# Substitutions in a nanobody modelled against a VapC family toxin

The target was a type II toxin-antitoxin system VapC family toxin from Actinomycetes.

Target sequence: MTALLDTHVVLWLLTDDPALGPATRGWLPQQDRLLVSTASLWEIAIKSRLGRLDAPEGLPELVTRSGLAWLPVSADHVWRTREIDGLPHGDPFDRLLVAQALVENCVLVTADRVLLGAPLRPLPTLRNARD

Starting nanobody (both chains numbered sequentially): QVQLQESGGGLVQAGGSLRLSCAVSGSGITIVVSDWYRQAPGKQRELVASLLVTGVTDYADSVKGRFTITRDNAKNTVYLQMNSLKPEDTAVYYCHALVLVSRRRLTYDDYWGQGTQVTVSS

Predicted starting complex, target first:
Amino acid sequence: MTALLDTHVVLWLLTDDPALGPATRGWLPQQDRLLVSTASLWEIAIKSRLGRLDAPEGLPELVTRSGLAWLPVSADHVWRTREIDGLPHGDPFDRLLVAQALVENCVLVTADRVLLGAPLRPLPTLRNARD
Amino acid sequence: QVQLQESGGGLVQAGGSLRLSCAVSGSGITIVVSDWYRQAPGKQRELVASLLVTGVTDYADSVKGRFTITRDNAKNTVYLQMNSLKPEDTAVYYCHALVLVSRRRLTYDDYWGQGTQVTVSS
């Protein structure tokens, strides 16, 4: 399988944060590919500029060196966001990640309770990162 | 302040086993990548085994099935279990780590040990 990690999961993995659950930690190395969206990098950049996260030096390189691969945002990913129903007041980053997971046929790994509980249509394969 | 110290090298007969250890010192750190490299006399240093923060491992073809990299997070110690040793495994073995020294700023750097000699006699 191919996994797509949301922004929090990427940060938890890189910082060895216990919020990332043990079942997920054991599951990740069994996957064929571990992806992180360039949209997640953009979200981090926004938070850094707003002072909600310190400006991370060398973050794109750290991600690559950690065994994750970048998933670029394509026109197909962006346009597919129109077709997703059931996401209440969705963060545009969440909506884009769902679209990318559907287009690329990935397991979306997230701890967002709104996303995990949403009646998404179409429904991506989801994994709760806290498990 | 981060320091890597290898131990467990030595002389062993062909077919034998050794376990190398690499203790990573430092407070408030995360080990993002753990590697073992080796360098035989007159040869370039080569990657032997890698363990990523994702839990993914990778091995040089010459050691697959014989060597196992692991990490004990409680001790910040990386291990290389070397089984079925051959004379061609004779080399100085180096521990390398990519260490996150600030979790808040995501500041990281590469660190190397001084090396430990492994000699496999036939």

Binding was never measured; all structures and outcomes came from computational prediction.

## Round 1: L98D

Binder L98, in CDR3, packed against target R65. L98D was predicted to make the nanobody bind far worse. No reliable pose emerged. Although aspartate can pair with arginine, this position probably needed a nonpolar side chain.

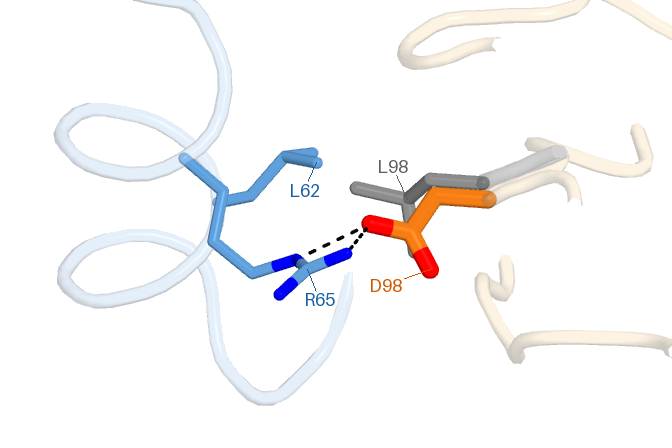
L98D near target L62 and R65, with the old side chain gray, the new one orange and target residues blue. The close-ups each come from a single predicted structure, whose polar contacts are dashed; the description keeps to bonds found in a majority of the models.

## Round 2: L98V

The same leucine against target R65 became valine. Should the binder carry L98V, its affinity was expected to fall sharply. The complex again could not be placed with confidence, suggesting that leucine's reach or shape mattered as well as its hydrophobicity.

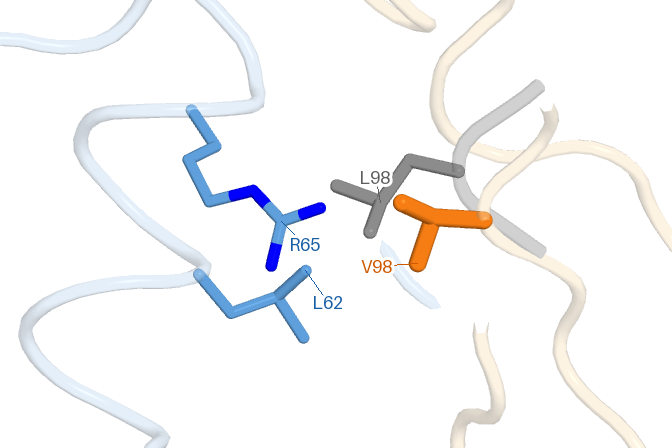
L98V beside target L62 and R65.

## Round 3: T54G

Binder T54, in CDR2, rested on target L34. With T54G introduced, predicted affinity rose, and this variant became the incumbent. Glycine only grazed target L13, R25, L28 and P29, and binder V56 left P29. However, binder V53 gained a backbone hydrogen bond with target S66 and packing on L68, while binder V33 reached S66. Removing the side chain probably let the loop settle closer.

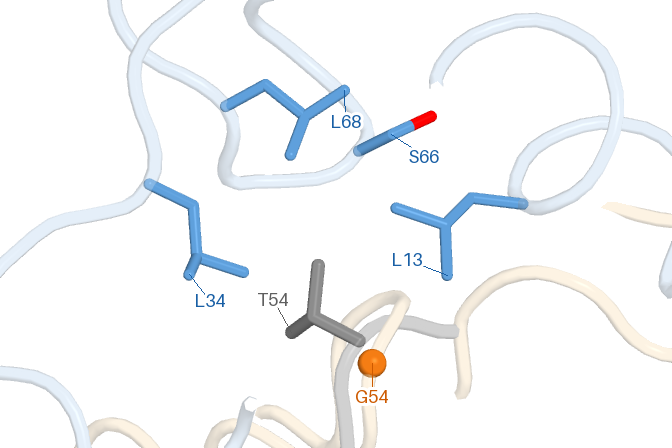
T54G with target L13, L34, S66 and L68.

## Round 4: G55N+R103H+L106E

Binder G55 brushed target P29. In CDR3, R103 packed on target T15 and hydrogen-bonded to its backbone, and L106 lay across target D54, A55 and P56. The modelled triple variant was seemingly a weaker binder than the incumbent. N55 packed on P29, H103 had no stable contact, and E106 kept P56 while adding a backbone hydrogen bond with target E57. Lost T15 bonding or a carboxylate near acidic D54 and E57 may have contributed.

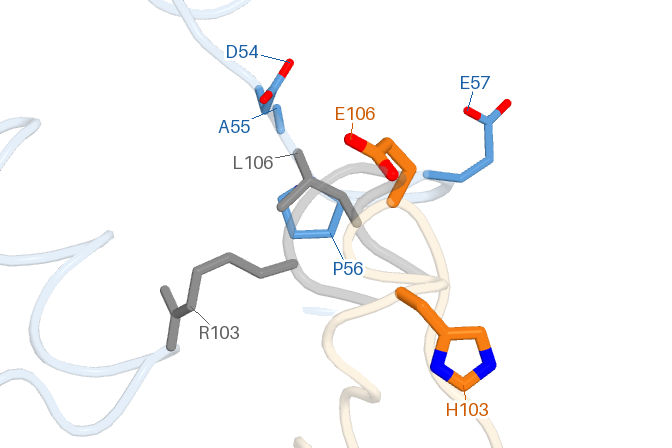
L106E and R103H with target D54, A55, P56 and E57, the old binder overlaid on the new pose.

## Round 5: Y108F

Binder Y108, in CDR3, hydrogen-bonded to the backbone of target L14 and packed on P56 and L62. For Y108F, predicted binding was about steady, and the incumbent was kept. Phenylalanine packed on all three residues, so the hydroxyl appeared dispensable.

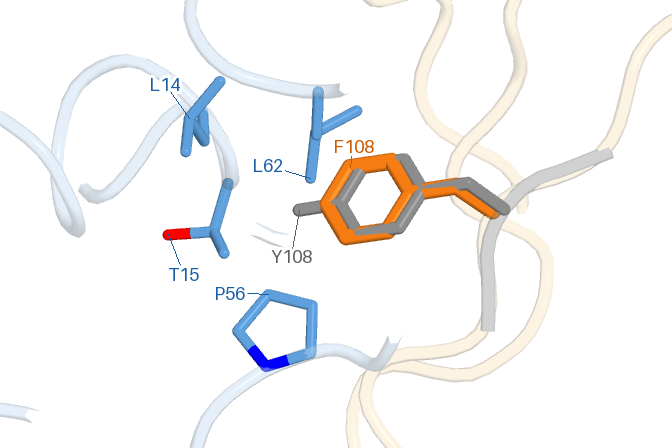
Y108F among target L14, T15, P56 and L62.

## Round 6: L52Q+G54L+G55Y

In CDR2, L52 packed on target S66 and G67, while G54 and G55 lightly touched the surface around target P29. The predicted effect of L52Q+G54L+G55Y on binding was detrimental. Q52 kept leucine's contacts, L54 packed on target L13, R25, L28 and P29, and Y55 found no lasting partner. Binder V33 lost target S66 and V53 lost L68, suggesting that added bulk displaced the loop.

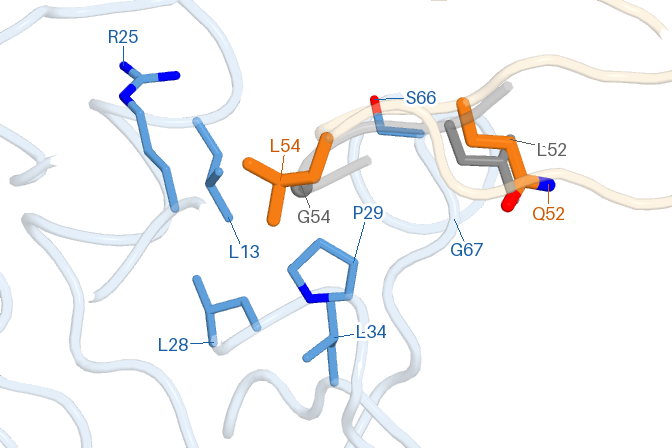
G54L and L52Q with target L13, R25, L28, P29, L34, S66 and G67.

## Round 7: V53W

Binder V53 packed on target L13, S66 and L68 and shared a backbone hydrogen bond with S66. V53W made the nanobody bind far worse in the prediction. No dependable pose was found, probably because tryptophan was too large for this hydrophobic site.

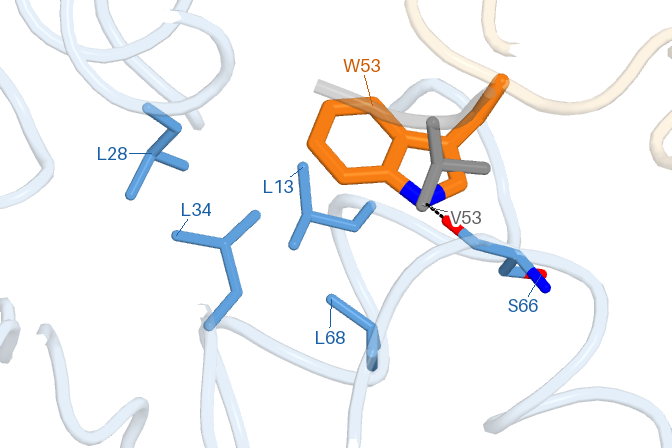
V53W with target L13, L28, L34, S66 and L68.

## Round 8: L52F+G54F+G55S

Binder L52 lay on target S66 and G67, and the glycines at 54 and 55 made only glancing contacts. Should the binder carry L52F+G54F+G55S, a steep fall in affinity was expected. F52 and S55 touched what their predecessors had, while F54 packed on target L13, L34 and S66 to L68. Binder V53 lost its hydrogen bond and its L68 contact, so the new bulk may have pushed it aside.

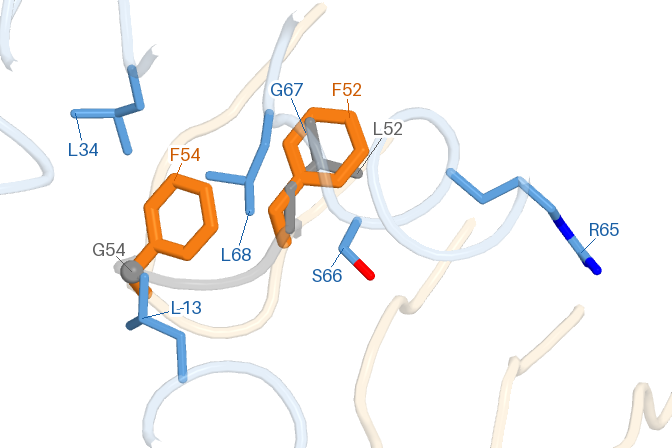
G54F and L52F with target L13, L34 and R65 to L68.

## Round 9: V33I+R103Y+D110P

Binder V33, in CDR1, touched target S66, R103 bonded to target T15, and D110, in CDR3, formed a salt bridge with target R65. With all three substitutions introduced, computed affinity fell sharply. I33 added contact with R65, Y103 packed on T15 without the hydrogen bond, and P110 had no steady contact. The lost salt bridge was a plausible cause, though it was not tested alone.

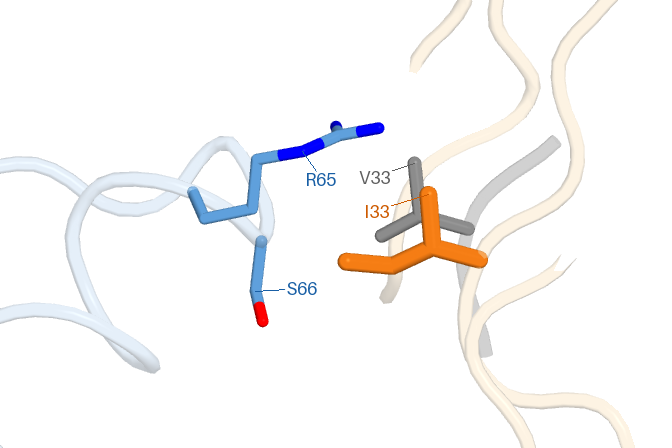
V33I beside target R65 and S66.

## Round 10: L52V+L98Y+L100G

Binder L52 contacted target S66 and G67, L98 contacted target R65, and L100, in CDR3, contacted target T15. The modelled variant was seemingly a much weaker binder. V52 and Y98 kept the same partners, but G100 lost T15 and binder V53 lost its hydrogen bond. A new salt bridge from binder R105 to target E57 apparently could not compensate.

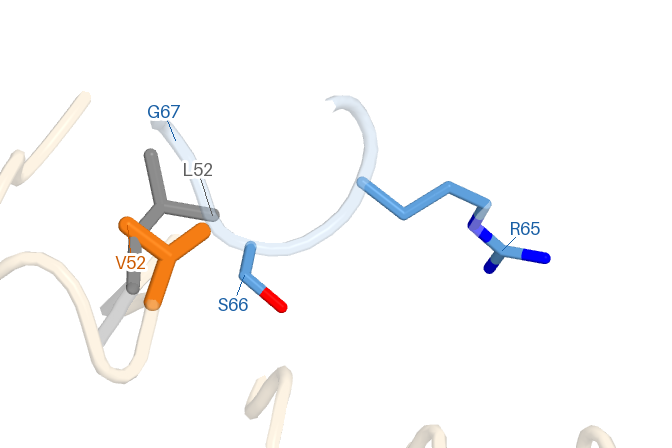
L52V near target R65, S66 and G67.

## Round 11: L52S+G55F+L106Y

Binder L52 sat on target S66 and G67, G55 skimmed target P29, and L106 covered target D54 to P56. For L52S+G55F+L106Y, predicted binding was far lower. S52 hydrogen-bonded to the S66 backbone, Y106 added target T15, and F55 packed on target L13, L34, S66 and L68. Binder V33 and V53 both lost S66, suggesting that phenylalanine intruded on the site V53 had occupied.

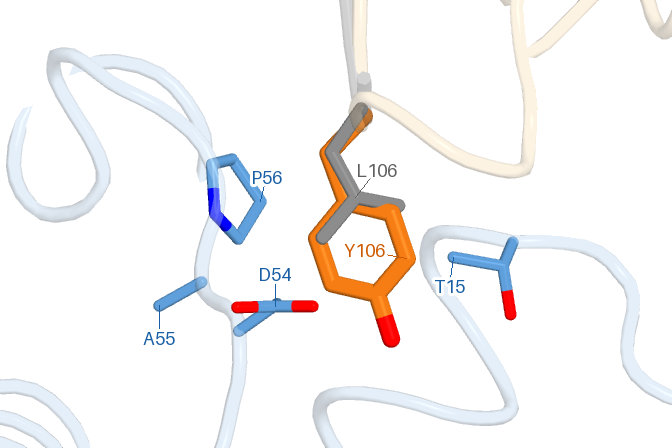
L106Y with target T15, D54, A55 and P56.

## Round 12: Y108L

Binder Y108 engaged target L14, P56 and L62. The computed effect of Y108L on binding was strongly detrimental. Leucine shifted to target E61, L62 and R65, and binder L106 lost target D54 and A55. Since phenylalanine had been tolerated, the aromatic ring was probably the important feature.

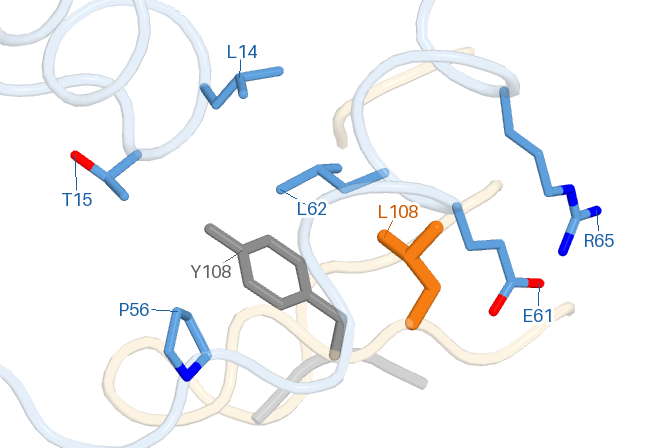
Y108L with target L14, T15, P56, E61, L62 and R65.

## Round 13: V32L

Binder V32, in CDR1, made faint contact with target L14 and S66. V32L was predicted to make the nanobody bind worse. Leucine packed on L14, but binder L106 lost target D54 and A55, and Y108 lost P56. The longer side chain may have unseated CDR3.

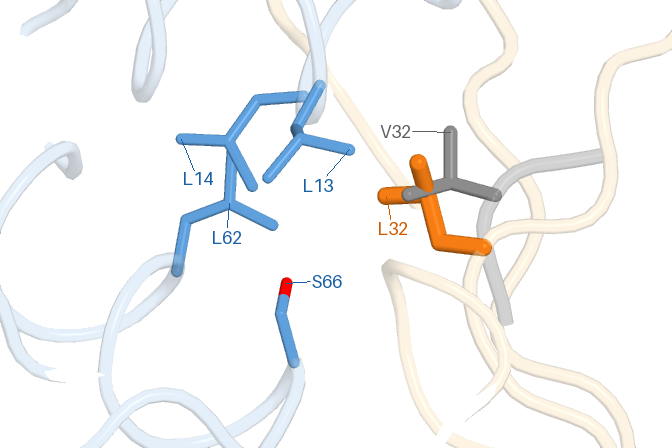
V32L among target L13, L14, L62 and S66.

## Round 14: L52N+S102R+Y108F

Binder L52 packed on target S66 and G67, S102 in CDR3 had no stable contact, and Y108 engaged target L14, P56 and L62. Should the binder carry L52N+S102R+Y108F, its affinity was expected to rise, and this variant became the incumbent. N52 kept G67, R102 formed a salt bridge with target D54, and F108 packed on target G58, E61 and L62. Binder V53 also gained target L14, while R103 lost its hydrogen bond to T15. Y108F alone had been neutral, so the new charge pair was a plausible contributor, but neither S102R nor L52N was isolated.

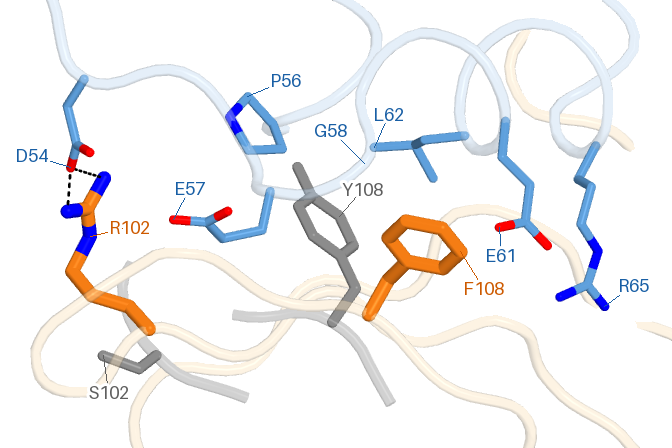
Y108F and S102R with target D54, P56, E57, G58, E61, L62 and R65.

## Round 15: V53F+G54V+R102M

Binder V53 packed on target L13, L14, S66 and L68, G54 grazed the adjoining surface, and R102 paired with target D54. With V53F+G54V+R102M introduced, predicted affinity fell, and the incumbent stood. F53 kept valine's packing partners but lost the backbone hydrogen bond with S66. V54 packed on target L13, L28 and L34, and M102 traded the salt bridge for contact with target T15. Either CDR2 crowding or the lost charge could explain the decline.

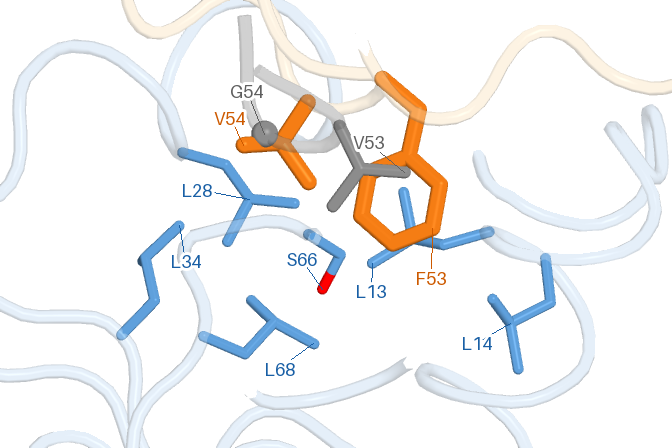
V53F and G54V with target L13, L14, L28, L34, S66 and L68.

## Final design

The best design came from round 14 and carried L52N+T54G+S102R+Y108F. It was predicted to bind far better than the starting nanobody, with a confidently modelled interface.

Final sequence: QVQLQESGGGLVQAGGSLRLSCAVSGSGITIVVSDWYRQAPGKQRELVASLNVGGVTDYADSVKGRFTITRDNAKNTVYLQMNSLKPEDTAVYYCHALVLVRRRRLTFDDYWGQGTQVTVSS

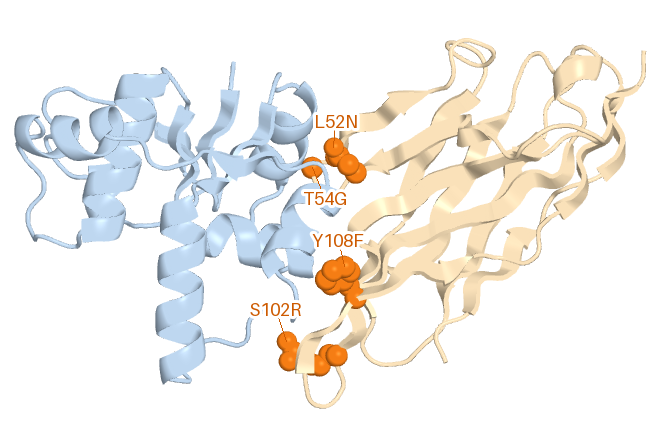
The final complex, with the target pale blue, the binder pale orange and side chains that differ from the start as orange spheres.

## What the predictions favored

The predictions favored compact side chains around target L13, L14, S66 and L68: valine at binder positions 32 and 53, with V53 hydrogen-bonded to S66 through the backbone, and glycine at 54. In CDR3, they favored leucine at 98 against target R65 and an aromatic ring at 108 against target L62. The best model also retained binder L100 and L106 on target P56 and paired binder R102, R105 and D110 with target D54, E57 and R65, respectively, although none of these was tested singly.

The predictions argued against enlarging binder residues 32 or 53, replacing L98, or removing the ring at 108. Combinations that added bulk at 54 or 55 or removed a salt bridge also fared worse. New contacts made by a larger side chain often came at the expense of its neighbors' contacts.